Mutating a nanobody against a bacterial GFA family protein

The target is a bacterial GFA family protein: MKNKISCLCGACEFGVELENNEIGACHCHMCQKWAAGLFMAAHLKNAVDFTSIKSAKVYVSSEWGRRIFCENCGTILAWQMADASFTAVSAGALENKDGLVYAEEIFVDEKVPAYPLAESTRKKTGVEVFAQFES

The starting nanobody, numbered sequentially rather than by an antibody scheme: EVQLVESGGGVVQPGGSLRLSCAASGSILGLVFMAWYRQAPGKQRELVALILSDGRIYSADSVKGRFTISRVNAKDTVYLQMNSLRPEDTALYYCYMLQYAGGTFHRYWGQGTLVTVSS

Folding the sequences together gives this model.
């Protein structure tokens, strides 16, 4: 699914291709701090080279993860695996949100207690997420 | 090249305790996490606990409150303190390391240390 990302100030704009119409929330403690509660994201089909995108800044947040934001306005844009094998873009920064389906929640064992999980989403704990790296 | 060597397994009665240790040797660059997996006879291998390079810890629900993973800073040694052991904890316990180096992920497994919980 083709779409477009834009930040609040307009300095970051780029086309993306979504893997599918699903969006999901990450509830881990890093995403809580970074995205003010949870990080709602859509997965990209192909890698993006964020060093080539005007005004996009890359923060090396861990050995395996990178967090991308607009250097001018601070808009949160994406999380990307260090080898670029996986990219998740902010669902809120998508210009077309029609037809998106809230399908997954991860790190549910770290969720802020104040709000409930959605009934319809697939749920993964942190251990279940990291178990996917076994091979 | 990394090698992982587990130790500390044995036979213990229900309610008892054991401490497993995993010593890593070799070139450890780009550590992502170290972990303990276990495999009981006839079961699939399962992740028990992990510790990220930044110290964050995750544990399976089945062992929360009973097992504690820890790491000695700068020594690349991890421990699994197992308390209140139950017969269902009987398994071969494997040390695991995930590393990101040279633009890719590398995965290392130890040979395993056996834990038997029986009277």
């Amino acid at each position: 699914m083709k779409n477009k990302i834009s930040c609040l100030c307009g300095a970051c704009e780029f086309g993306v291709e979504l893997e599918n119409n699903e969006i999901g929330a990450c509830h881990c403690h890093m995403c809580q701090k970074w995205a003010a509660g949870l990080f709602m994201a859509a997965h990209l089909k192909n890698a993006v080279d964020f060093t080539s995108i005007k005004s996009a800044k890359v923060y090396v947040s861990s050995e395996w993860g990178r967090r991308i934001f607009c250097e001018n306005c601070g808009t949160i844009l994406a999380w990307q695996m260090a080898d670029a094998s996986f990219t998740a873009v902010s669902a809120g920064a998508l210009e077309n949100k029609d037809g998106l389906v809230y399908a997954e929640e991860i790190f549910v064992d770290e969720k802020v207690p104040a709000y409930p999980l959605a009934e319809s989403t697939r749920k993964k704990t942190g251990v279940e997420v990291f178990a996917q790296f076994e091979s | 090249e990394v090698q992982l060597v587990e130790s500390g397994g044995g036979v213990v009665q229900p309610g008892g305790s054991l401490r497993l240790s995993c010593a890593a040797s070799g070139s450890i660059l780009g550590l992502v996490f170290m972990a303990w997996y276990r495999q009981a006879p006839g079961k699939q291998r399962e992740l028990v606990a992990l510790i990220l390079s930044d110290g964050r810890i995750y544990s399976a629900d089945s062992v929360k409150g009973r097992f504690t993973i820890s790491r000695v800073n700068a020594k690349d040694t991890v421990y699994l303190q197992m308390n209140s052991l139950r017969p269902e904890d009987t398994a071969l316990y494997y040390c695991y390391m995930l590393q990101y180096a040279g633009g890719t992920f590398h995965r290392y497994w130890g040979q395993g240390t056996l834990v038997t919980v029986s009277s």

None of these binders was made or tested, so all structures and binding effects are computed predictions.

The first step pairs R56K in CDR2 with Y100N in CDR3, and it raises predicted binding. R56 rests against target M30, whereas K56 hydrogen-bonds to target H29 and forms a salt bridge with target E110. N100 trades the tyrosine's contacts with target A82 and D83 for a hydrogen bond to the backbone of target E63. The new polar contacts probably outweigh a lost salt bridge between binder K64 and target D109. Both mutations enter the baseline, the best design so far, on which each step builds.

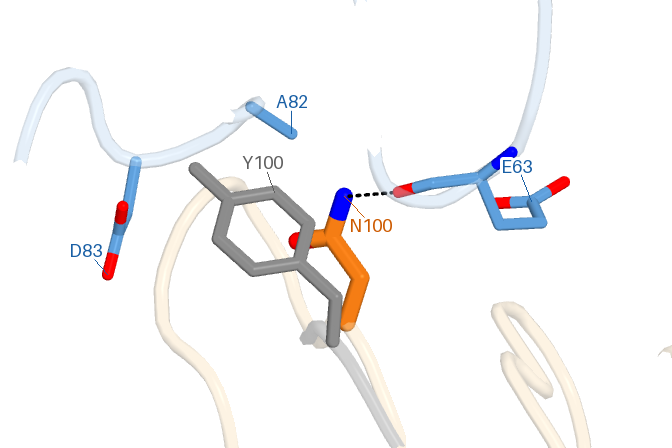
Y100N near target E63, A82 and D83, with the old side chain gray, the new one orange and target residues blue. The close-ups each come from a single predicted structure, whose polar contacts are dashed; the text counts only contacts that most of the models share.

Against that baseline, Y58R with L98P sharply lowers predicted affinity. Binder Y58 lies against target F107, E110, G126 and F130 and hydrogen-bonds to E110, while binder L98 touches target F133. The variant cannot be placed reliably, but arginine may fit the ring's site poorly, and proline may distort CDR3.

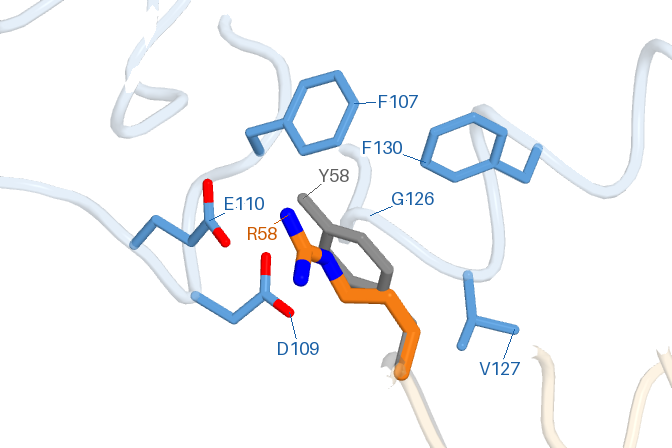
Y58R overlaid on the earlier pose, near target F107, E110 and F130.

The I57T, G103N form is predicted to grip the target more tightly. Binder position 57 makes no lasting contact either way. G103 only grazes target A82 and D83, while N103 settles against A82 and hydrogen-bonds to target R66. The added amide is the likelier cause, though the two changes are not separated. Both carry forward.

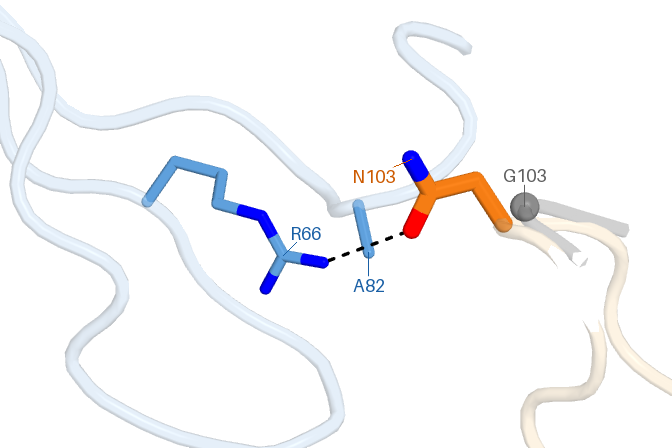
G103N with target R66 and A82.

Once L29E, S53N and L98K are introduced, the binder is expected to bind more tightly. Neither E29 nor N53 contacts the target steadily. Position 98 moves from target F133 to a salt bridge with target E134, so charge pairing plausibly drives the gain. Other contacts shift too: binder F33 also moves from F133 to E134, and binder K64 regains target D109, while binder Y37 and L52 lose some packing. All three mutations join the baseline.

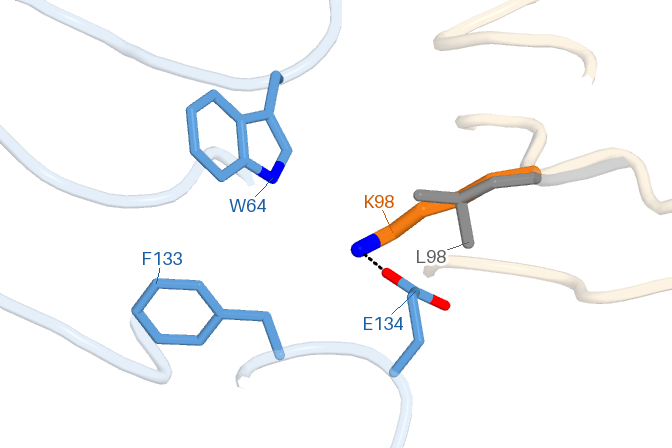
L98K with target W64, F133 and E134.

Here L50F with K98Y greatly lowers predicted binding. No dependable bound model emerges. Tyrosine cannot replace the lysine's salt bridge to target E134, and phenylalanine may crowd the spot where binder L50 meets target F130.

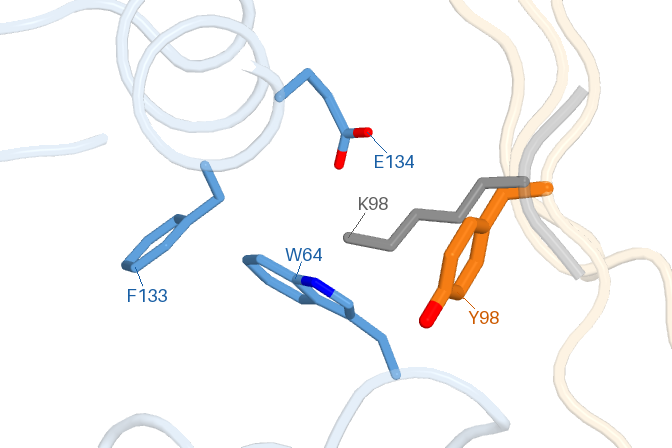
K98Y overlaid on the earlier pose, near target W64, F133 and E134.

Relative to the baseline, Y58G with R107T cuts computed affinity steeply. Glycine gives up the ring's packing and the hydrogen bond to target E110, merely brushing target V127. Threonine loses the arginine's salt bridge to target E134. Binder L50 also loses target F130, and binder K56 loses target H29, suggesting that the tyrosine may help position its neighbors.

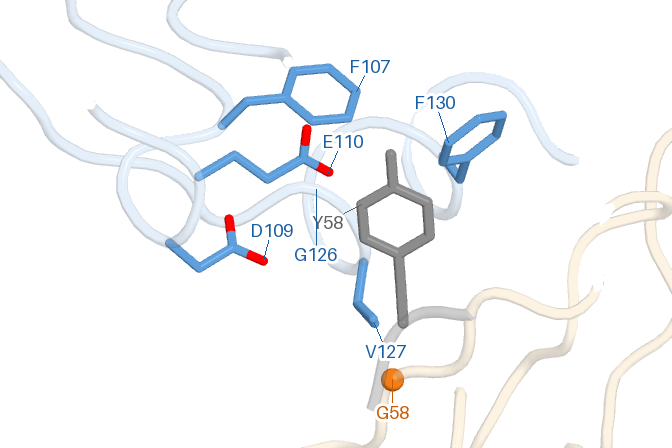
Y58G with target F107, E110, V127 and F130.

The K56S, Y58F form grips far less tightly in the prediction. F58 keeps the ring's packing and adds target V127, but lacks the hydroxyl that bonds to target E110. The short S56 holds neither target H29 nor E110. Packing apparently cannot make up for these polar contacts.

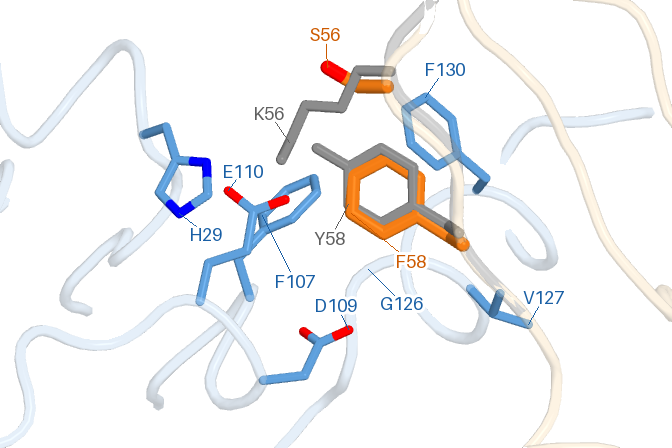
Y58F and K56S with target H29, F107, E110 and F130.

With S59W and N100G in place, the binder is expected to bind much more loosely. Position 59 only skims target V127, before and after. Glycine loses the asparagine's hydrogen bonds to the side chain and backbone of target E63, and binder N103 lets go of target R66 and A82. A more flexible CDR3 could explain that wider loss.

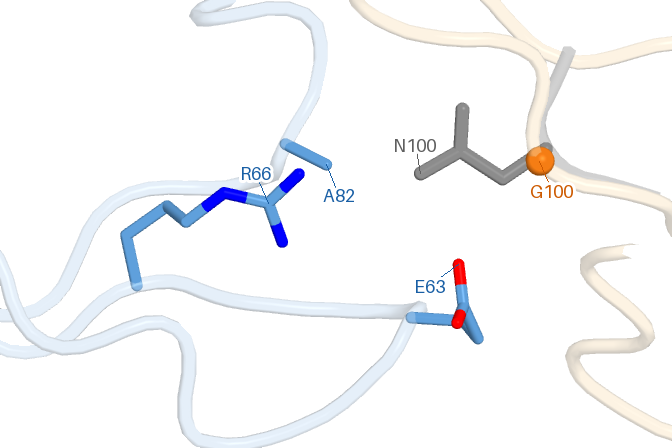
N100G with target E63, R66 and A82.

In this step, F33Q with R107S lowers modelled binding severely. In the baseline, binder F33 lies against target F130 and E134, and binder R107 pairs with that glutamate. The variant's placement is uncertain, but removing both a ring and a positive charge probably weakens the hold on this target helix.

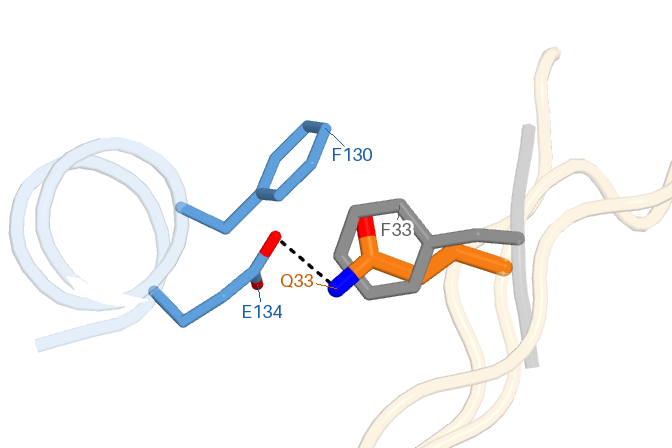
F33Q with target F130 and E134.

Compared with the baseline, L50T plus Y58D greatly reduces predicted affinity. Both original side chains cover target F130, and their replacements are smaller and more polar. Aspartate might also repel target E110, although there is no trustworthy structure to show it.

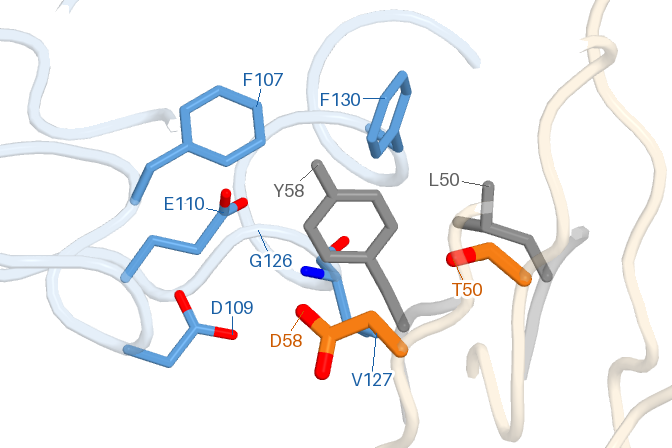
Y58D and L50T overlaid on the earlier pose, near target F107, E110 and F130.

The N100A, N103H, F105H form has a far weaker computed grip. It replaces the amides that bond to target E63 and R66, along with the phenyl ring lying on target W64, M81, A82 and D83. With so much of CDR3 altered and no reliable complex, the loss cannot be assigned to one mutation.

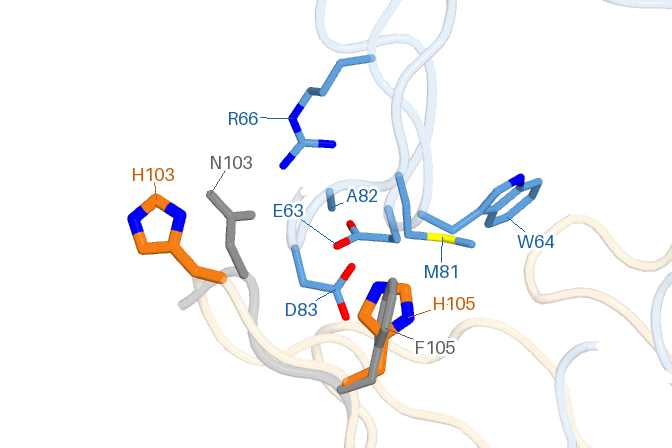
F105H and N103H with target W64, R66, M81, A82 and D83.

Once Y58F and N103H are made, predicted binding is much looser. F58 again keeps its packing but loses the hydrogen bond to target E110. H103 gives up target R66 and A82 and hardly reaches target D83. Both Y58F variants fare badly, which suggests that the hydroxyl matters, but each also removes another polar contact.

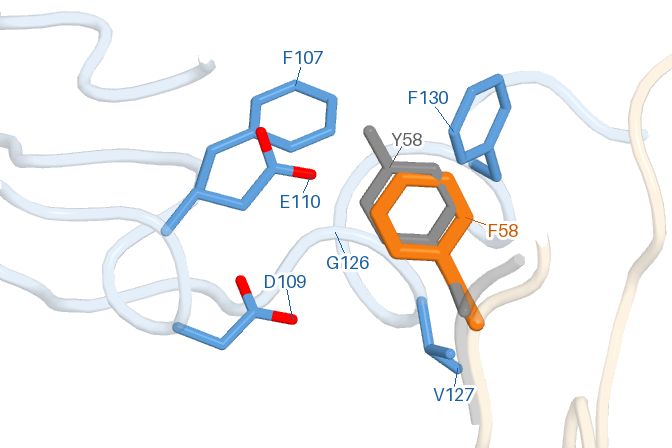
Y58F with target F107, E110, G126 and F130.

Here G30N, N103S and F105W together sharply lower predicted binding. N30 gains packing against target E63, and W105 keeps target W64 and M81 while adding a hydrogen bond to target D83. However, S103 loses the bond to target R66, and neither S103 nor W105 holds target A82. Those losses may outweigh the additions.

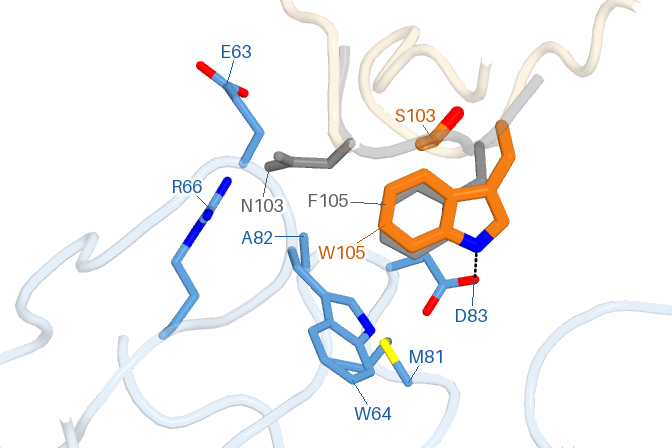
F105W and N103S with target W64, R66, M81, A82 and D83.

F33Y with S59H keeps predicted affinity about at baseline. Y33 stays on target F130, touches target W64 and hydrogen-bonds to target E134, while H59, like the serine, only grazes target V127. Keeping an aromatic ring may be why the change is tolerated, but the contacts do not explain why the extra bond brings no gain. The baseline stays unchanged.

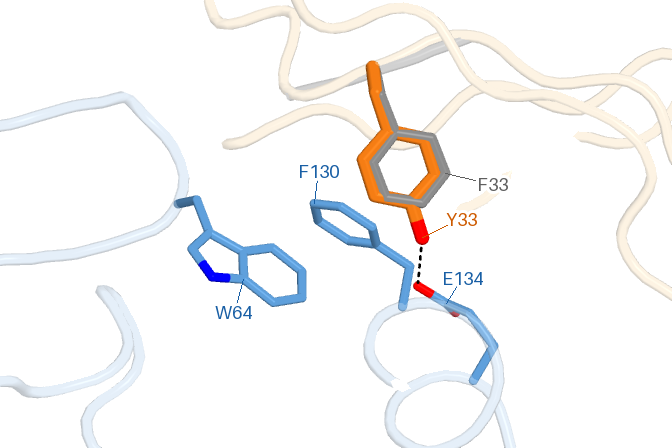
F33Y with target W64, F130 and E134.

The F33S, Y96W form is predicted to hold the target far less tightly. Its binding geometry is unresolved. Serine removes the ring beside target F130, and the bulkier tryptophan lacks the hydroxyl with which binder Y96 bonds to target E134, so either could be responsible.

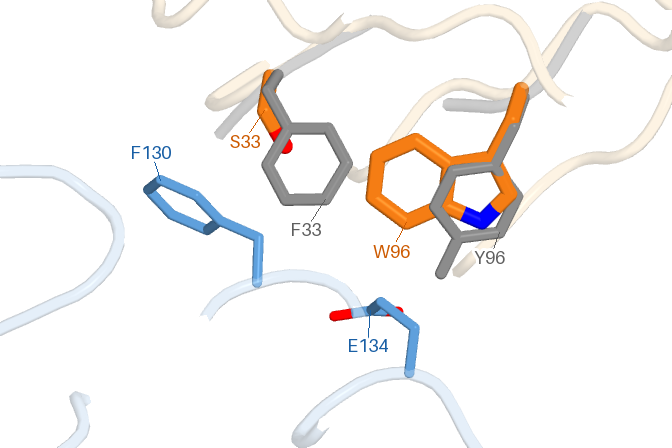
Y96W and F33S overlaid on the earlier pose, near target F130 and E134.

With K98G and N103I introduced, the binder is expected to bind far more loosely. No convincing complex is found. Glycine cannot form the salt bridge to target E134, and isoleucine's side chain cannot hydrogen-bond to target R66, so the loss probably reflects missing polar partners.

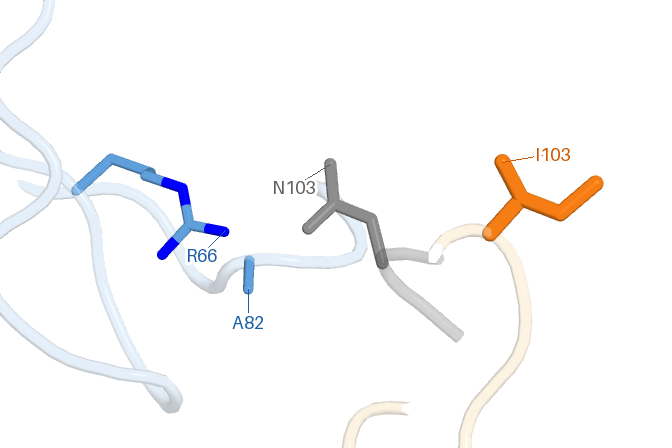
N103I overlaid on the earlier pose, near target R66 and A82.

Against the baseline, V32A with Y58E lowers computed affinity drastically. Alanine offers less surface than valine to target E63 and W64, and glutamate would replace a well-packed ring with a negative charge beside target E110. Both explanations are tentative, since the variant has no well-defined placement.

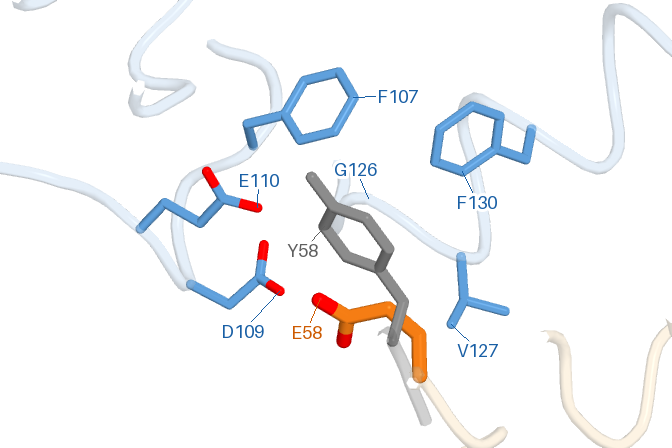
Y58E with target F107, D109, E110 and F130.

The best design overall comes from the fourth step and carries L29E, S53N, R56K, I57T, L98K, Y100N and G103N. It is predicted to bind far better than the start, with a confidently modelled interface.

Its sequence is: EVQLVESGGGVVQPGGSLRLSCAASGSIEGLVFMAWYRQAPGKQRELVALILNDGKTYSADSVKGRFTISRVNAKDTVYLQMNSLRPEDTALYYCYMKQNAGNTFHRYWGQGTLVTVSS

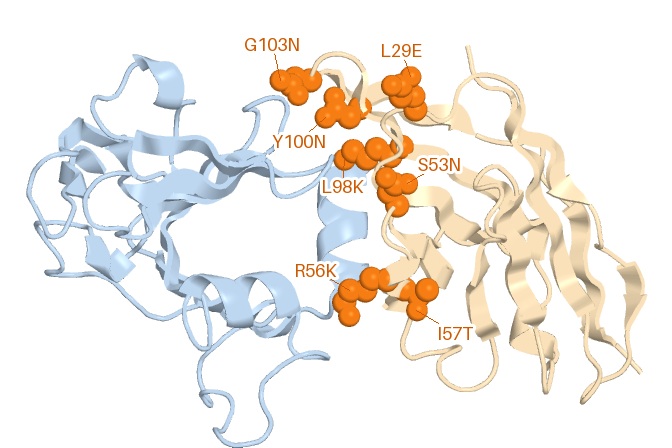
The final complex, with the target pale blue, the binder pale orange and side chains changed from the start as orange spheres.

For this target, the predictions favor a hydrophobic patch over target F130, built from binder L47, L50, L52, Y58 and either phenylalanine or tyrosine at 33. They also favor positive charges and hydrogen-bond donors facing the target's acids: binder K56 and Y58 at target E110, binder K64 at target D109, and binder Y96, K98 and R107 at target E134. In CDR3, asparagines at 100 and 103 suit target E63 and R66, while binder F105 covers target W64 and M81.

The predictions argue against replacing binder Y58, even with phenylalanine, removing the ring at 33, stripping the charges at 56, 98 or 107, or giving up either of those asparagines. Because every step combines mutations, each single-position preference remains an inference.